The target was the ribosomal subunit interface protein from Paracoccaceae.

Target sequence: MQKRRDDMQFQMNTGSDIHGDRHLVDDAEKIVTAALGHLAHRLSRLEVHLADVNGAKGGADDIRCTIEARPEGMKPLAVTHSDANAKAAMHGAAKKLRTLLDSEFGKLARR

Starting nanobody, numbered sequentially along the chain: QVQLVESGGGLVQAGDSLRLACAASGISSSIVYIGWFRQAPGKEREYIARISWVFGNTYYADSVKGRYTISRDNAKNTAYLQMNSLKPEDTANYYCAASEDGRHLVEPDDVDYWGQGTQVTVSS

Predicted complex (target, then binder):
Amino acid sequence: MQKRRDDMQFQMNTGSDIHGDRHLVDDAEKIVTAALGHLAHRLSRLEVHLADVNGAKGGADDIRCTIEARPEGMKPLAVTHSDANAKAAMHGAAKKLRTLLDSEFGKLARR
Amino acid sequence: QVQLVESGGGLVQAGDSLRLACAASGISSSIVYIGWFRQAPGKEREYIARISWVFGNTYYADSVKGRYTISRDNAKNTAYLQMNSLKPEDTANYYCAASEDGRHLVEPDDVDYWGQGTQVTVSS
């Protein structure tokens, strides 16, 4: 019996201002897939990028997360979200992606 | 303000190659795709290719798959379209295009920013 997400590829990278490690990659996959819930099973690929977009400035939303998703049966799409830290940025981007995918899959179901 | 400037168009013979460039300025972090459309005389603008600006993933319309290659150089904020094995039916005005997040950049209505275009003419 085929298991959930056994065909889905997950990749993560970081901008030059953020060092990625194995724990950050594990956190990203958990955060993003949890926010997507069952919709994660309808994706063949997820890519996540984190960058520090304000550096030395004193901005409140210093970390930007970008996610590109390849849903089965539709064109790839991407979202961005900025927040104060990496986990918050990833969570916000993943929620935005869920909303977008709900809408896009809803349109396909009516066709 | 995002501005897109195409270059590299011209007159070539069938079978030749040509490389278009799209120099982008004012790129914001909300831009997710940059790509190319073309418009032949009397036709609607046609999606050709796009590249994920952050990830470098490339996607192509079926009409050009295998003959065209899209790429980017983020240090120069420039996207390129390498066109090989050109045919007279590839004659068109070629437009660079960009989209903000939440859009696919595969239809003209997806485009948030257009370049002014560069003409490619392929003679037999």
């Amino acid at each position: 019996m085929q298991k959930r997400r056994d065909d889905m590829q997950f990749q993560m990278n970081t901008g030059s201002d953020i060092h990625g490690d194995r724990h950050l990659v594990d956190d990203a996959e958990k955060i993003v897939t949890a926010a997507l819930g069952h919709l994660a099973h309808r994706l063949s690929r997820l890519e996540v990028h984190l960058a520090d977009v304000n550096g030395a400035k004193g901005g409140a939303d210093d970390i930007r997360c970008t996610i590109e998703a390849r849903p089965e049966g539709m064109k790839p799409l991407a979202v961005t979200h900025s927040d104060a830290n990496a986990k918050a940025a990833m969570h916000g981007a993943a929620k935005k992606l869920r909303t977008l995918l709900d809408s896009e899959f809803g349109k396909l179901a009516r066709r | 303000q995002v501005q897109l400037v195409e270059s590299g168009g011209g007159l070539v013979q069938a079978g030749d190659s040509l490389r278009l460039a799209c120099a982008a300025s004012g790129i914001s972090s909300s831009i997710v795709y940059i790509g190319w459309f073309r418009q032949a005389p009397g036709k609607e603008r046609e999606y050709i290719a796009r590249i994920s600006w952050v990830f470098g993933n490339t996607y192509y319309a079926d009409s050009v798959k295998g003959r065209y290659t899209i790429s980017r150089d983020n240090a120069k904020n420039t996207a390129y379209l390498q066109m090989n094995s050109l045919k007279p039916e590839d004659t068109a005005n070629y437009y660079c295009a960009a989209s903000e997040d939440g859009r696919h950049l595969v239809e003209p209505d997806d485009v948030d920013y257009w370049g002014q275009g560069t003409q490619v003419t392929v003679s037999s």

All structures and all effects on binding described here were computed predictions, not measurements.

The first mutant, S29D in CDR1, was expected to make little difference to binding. The serine had lain against target R64 and hydrogen-bonded to it, whereas the aspartate lay against the same arginine and formed a salt bridge. One polar interaction apparently replaced another of similar worth, and the starting nanobody remained the template, the best design so far.

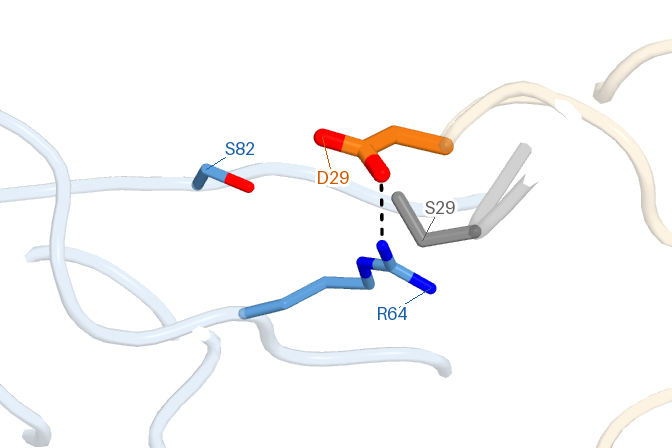
S29D, with the old side chain in gray, the new one in orange, and target R64 and S82 in blue. Throughout, dashed lines are the polar contacts of just the one model drawn; a bond that most other predictions lack is treated as absent in the text.

N57T, in CDR2, was expected to hurt binding. The asparagine had hydrogen-bonded to both E47 and E68, acidic residues on the target's strands, but threonine reached only E47. Its shorter side chain probably could not span the glutamates as the amide had, and N57 stayed.

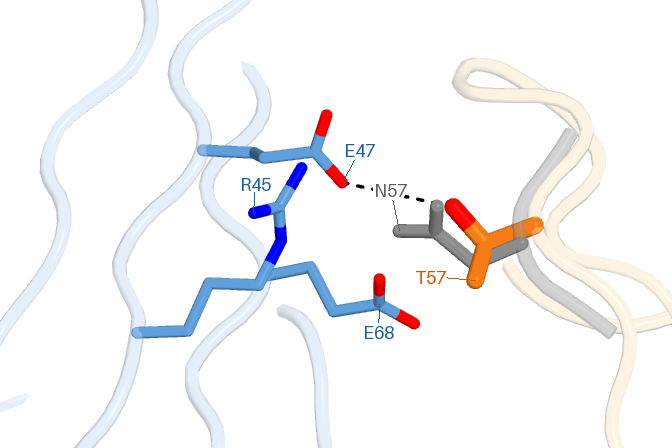
N57T beside target R45, E47 and E68.

Also in CDR2, the substitution S52V was expected to hurt. Serine had only grazed target E68, and valine did no more with T66 and E68, yet the whole nanobody shifted. Binder V32 moved from target A78 to T80, and binder F55 picked up target L50 and A51. Meanwhile, binder S29 lost its packing against target R64, and binder Y33 its hydrogen bond to the target's P76 backbone. The branched side chain may have been too bulky for the original fit, and it was not kept.

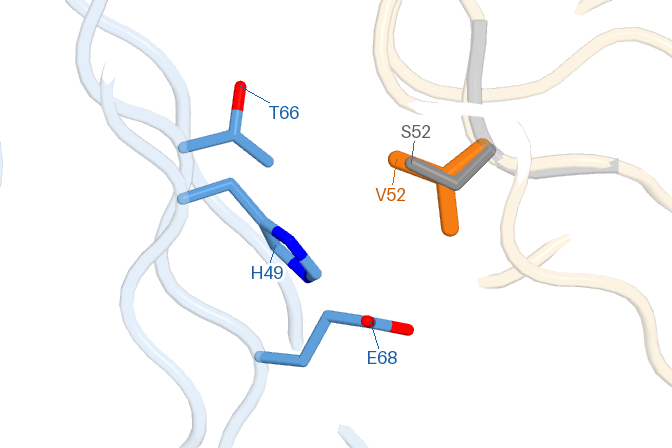
S52V near target H49, T66 and E68, with the old binder laid onto the new pose.

Together, S30N in CDR1 and H104R in CDR3 were expected to hurt badly. In the template, S30 had brushed target R64 and T80, while H104 had rested on target L77 and hydrogen-bonded to the P76 backbone. The mutant could not be placed reliably on the target and was dropped. This result alone could not show which substitution was responsible.

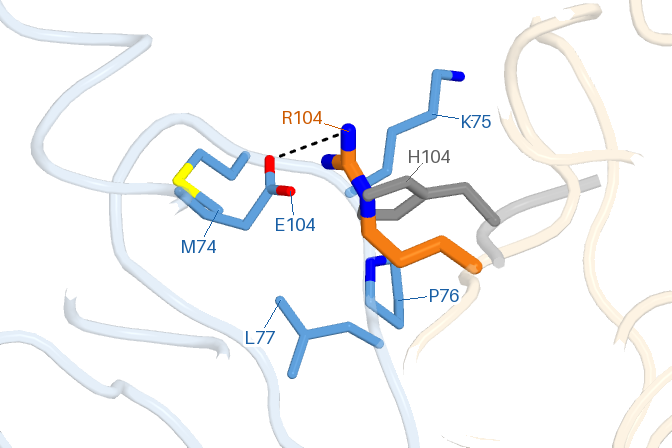
H104R with target M74, K75, P76, L77 and E104.

The next mutant combined Y33M in CDR1 with N57K and was expected to hurt binding severely. Binder Y33 had packed against target E68 and L77 and hydrogen-bonded to E68 and the P76 backbone, while N57 had bridged target E47 and E68. No dependable model of the new complex emerged. Lysine might seem suited to glutamates, but any attraction apparently failed to offset the loss of the ring, hydroxyl and amide. Neither substitution was retained.

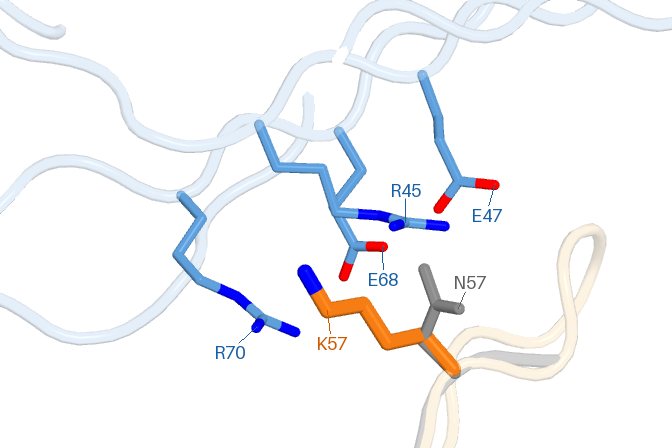
N57K near target R45, E47, E68 and R70, with the mutant laid onto the template's pose.

Y59F, in CDR2, was expected to hurt a great deal. The tyrosine had lain against target E68 and P76 and hydrogen-bonded to E68; with phenylalanine, the nanobody's position became uncertain. Since only the hydroxyl was removed, its bond to E68 was probably an important anchor. The template kept Y59.

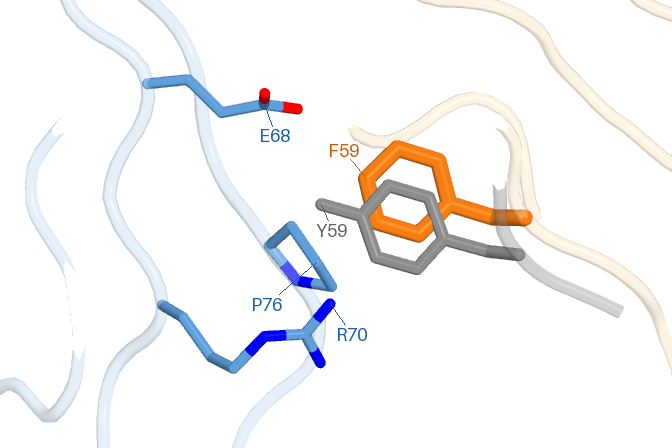
Y59F alongside target E68, R70 and P76.

Making S29P and I34M together in CDR1 was expected to help. Proline still packed against target R64 but gave up the serine's hydrogen bonds, and position 34 had no consistent contact with the target before or after. The contacts therefore did not explain the gain. A stiffer loop or better internal packing was possible, but neither substitution was tested alone. This mutant became the template.

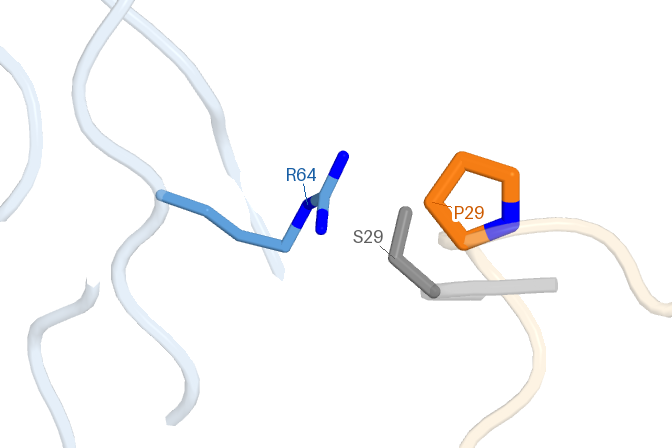
S29P next to target R64.

On that template, S52G was expected to hurt sharply. Although the serine had made only glancing contact with target E68, the glycine mutant had no well-defined binding position. With valine also unfavorable here, serine may have offered a useful balance, small enough to fit yet less flexible than glycine. S52 was retained.

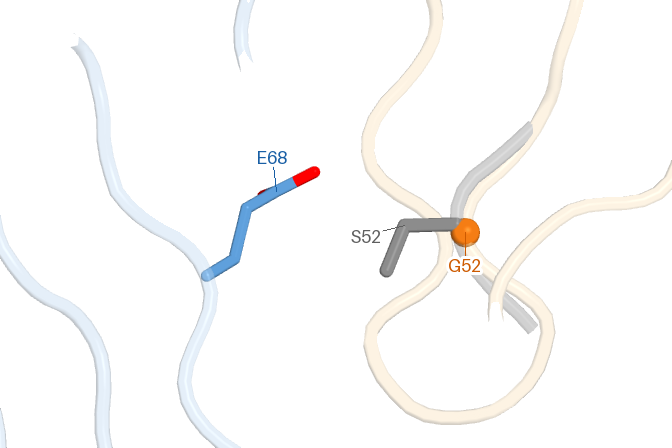
S52G near target E68, with the mutant superimposed on the template's pose.

The CDR2 substitution T58P was expected to help binding. Neither threonine nor proline touched the target consistently, so direct contacts offered no explanation. Position 58 lay between binder N57 and Y59, both hydrogen-bonded to target E68, and proline may have steadied the backbone that presented them. T58P joined S29P and I34M in the template.

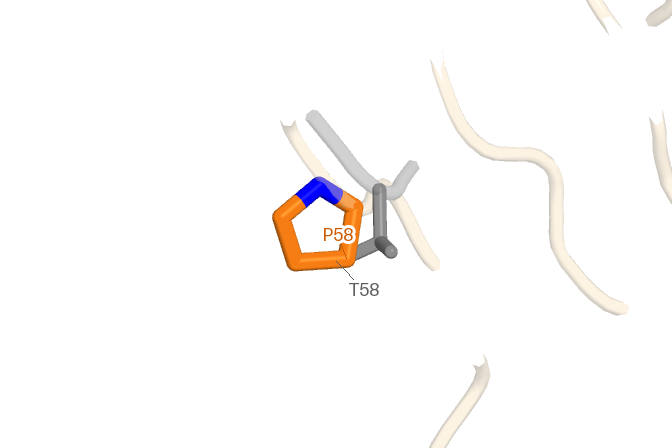
T58P, with no target residue close enough to be drawn.

With F55Y in CDR2, the change was expected to hurt greatly. The phenylalanine had covered a broad patch of the target's strands, formed by E47, V48, H49, T66, I67 and E68. The tyrosine mutant yielded no trustworthy placement. Its added hydroxyl may have been crowded or buried without a partner, and the template was left unchanged.

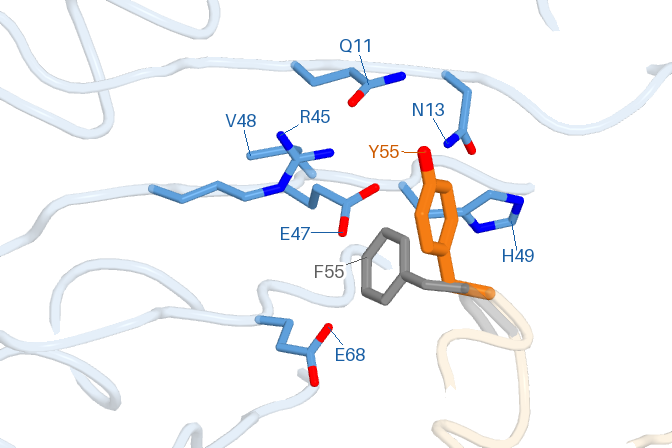
F55Y among target Q11, N13, R45, E47, V48, H49 and E68, with the mutant laid onto the template's pose.

Pairing Y33D with R50L in CDR2 was expected to hurt heavily. In this template, Y33 had packed against target E68, L77 and A78 and hydrogen-bonded to E68 and the L77 backbone, while R50 had bonded to the target's P76 backbone. Neither replacement held a lasting contact. Aspartate was short and shared the charge of E68, and leucine had no side-chain donor, so either could have contributed. Binder F55 also lost target I67. New contacts from binder S52 to target E68 and from binder H104 to target P76 evidently did not compensate, and the pair was discarded.

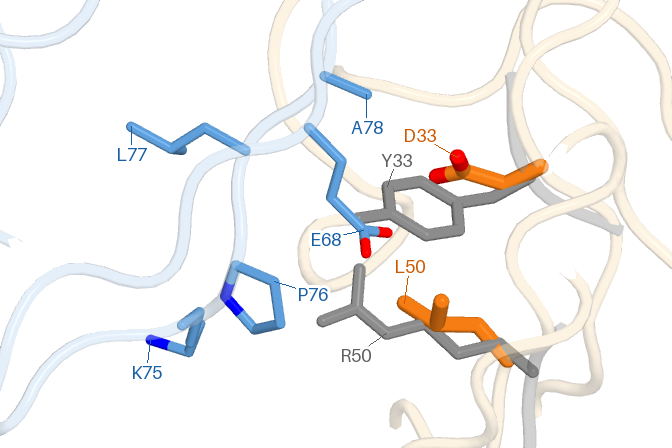
Y33D and R50L with target E68, K75, P76, L77 and A78.

A mutant carrying P29F and, in CDR3, D101Y was expected to hurt binding badly. P29 had only skimmed target R64 and T80, whereas D101 had packed against target V79 and T80 and formed a salt bridge with K96. The new complex could not be modelled with confidence. Lost charge or added bulk at either site could have been the cause, and both substitutions were left behind.

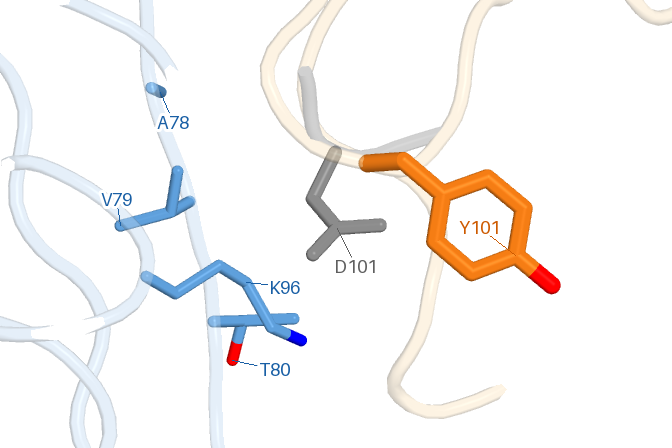
D101Y near target A78, V79, T80 and K96, with the mutant overlaid on the template's pose.

D101Q on its own was expected to hurt. Glutamine stayed against target V79 and hydrogen-bonded to the T80 backbone, but lost the packing against T80 and the salt bridge to K96 on the target's helix. This suggested that the negative charge mattered more than a neutral hydrogen bond, and D101 stayed.

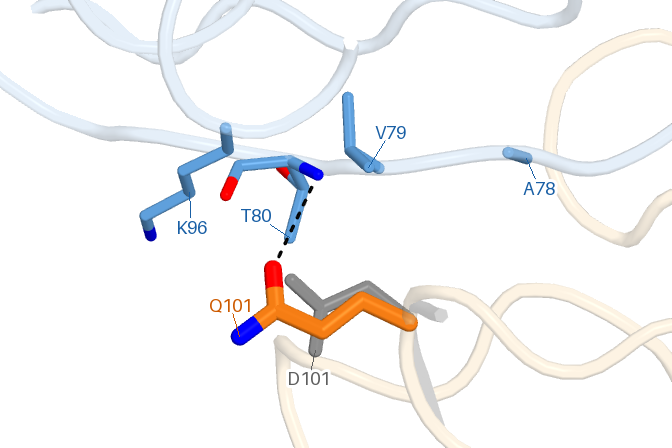
D101Q beside target A78, V79, T80 and K96.

Made as a single substitution, H104R was expected to help. Histidine had contacted only target L77 in this template. The longer arginine lay along target K75, P76 and L77, hydrogen-bonded to the K75 and P76 backbone, and formed a salt bridge with the target's E104. Nearby, binder D101 gained a bond to the target's T80 backbone and packing against K96 while leaving V79, and binder Y33 lost its bond to the target's L77 backbone. Arginine's reach and charge probably accounted for the gain, and it entered the template. The earlier result for S30N with H104R thus pointed toward S30N, although the template had also changed since then.

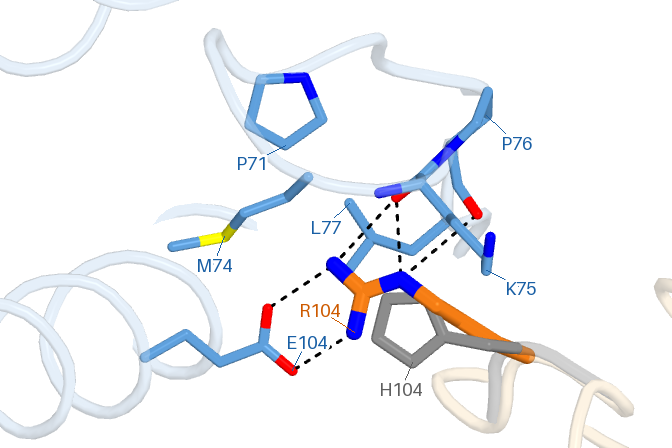
H104R with target P71, M74, K75, P76, L77 and E104.

Combined, R50K and the CDR3 substitution V106P were expected to hurt severely. Locally little changed, as lysine kept the bond to the target's P76 backbone and proline still rested against target K75. However, binder R104 lost its packing against K75 and its bonds to the K75 and P76 backbone. Binder Y59 gained target R70 and binder D101 regained target V79, apparently without making up the loss. Proline may have reshaped CDR3, but its effect could not be separated from the lysine's, and neither was kept.

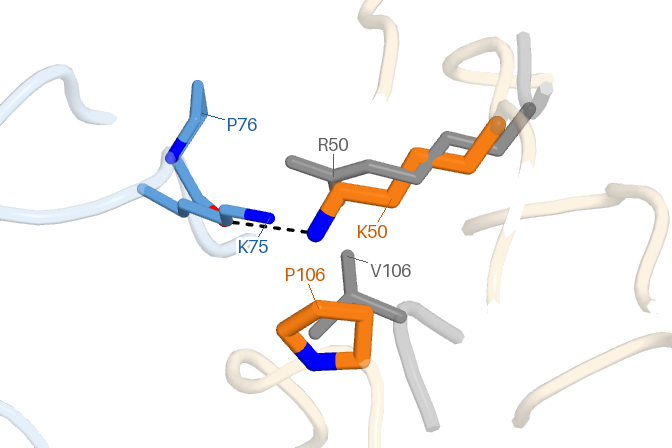
R50K and V106P beside target K75 and P76.

V54L with N57D, both in CDR2, was expected to hurt a great deal. Leucine packed against target H49 and T66 just as valine had. Aspartate, however, put a negative charge beside target E47 and E68, where asparagine had made hydrogen bonds. Binder V32, F55 and D101 also lost packing against target T80, I67 and K96, respectively. Charge repulsion was the likeliest cause, though V54L was not tested separately, and the template stood.

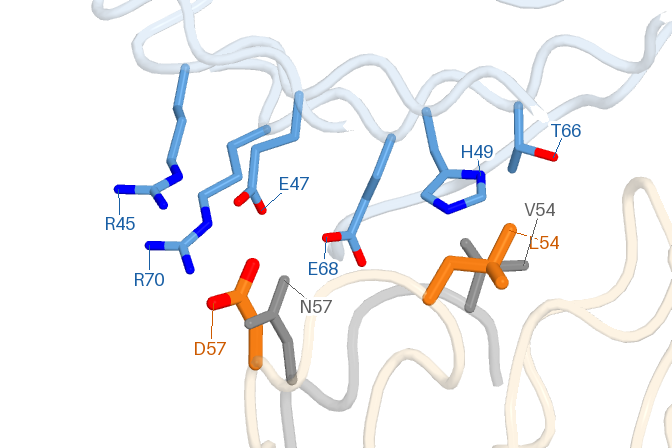
V54L and N57D with target R45, E47, H49, T66, E68 and R70.

The best design overall carried S29P, I34M, T58P and H104R. Together these were expected to help binding greatly relative to the starting nanobody, and the interface was predicted with confidence.

Final sequence: QVQLVESGGGLVQAGDSLRLACAASGISPSIVYMGWFRQAPGKEREYIARISWVFGNPYYADSVKGRYTISRDNAKNTAYLQMNSLKPEDTANYYCAASEDGRRLVEPDDVDYWGQGTQVTVSS

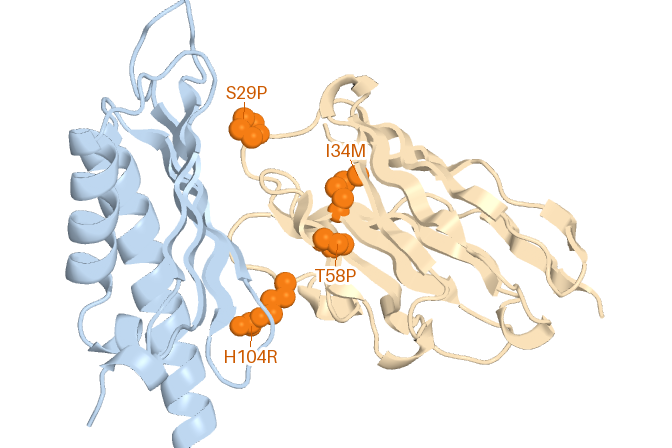
The whole final complex, with the target in pale blue, the binder in pale orange and the side chains changed by S29P, I34M, T58P and H104R as orange spheres.

The predictions favored a binder that met target E47 and E68 with neutral hydrogen-bond donors: asparagine at 57 for both, and tyrosines at 33 and 59 for E68. They also favored phenylalanine at 55 against the target's strands and serine at 52. In CDR3 they preferred complementary charges, with aspartate at 101 facing target K96 and arginine at 104 reaching target E104. Binder R104, R50 and Y33 held the backbone of the target loop around P76. Proline at 58, and proline at 29 together with methionine at 34, were favored as well, possibly for their effect on loop shape.

The changes to avoid were adding a hydroxyl at binder position 55 or removing one at 59, placing glycine or valine at 52, shortening the side chain at 57, and neutralizing 101. On the less certain evidence of paired substitutions, the predictions also disfavored a charge at 57, loss of the tyrosine at 33, and changes that pulled R104 away from the target's loop.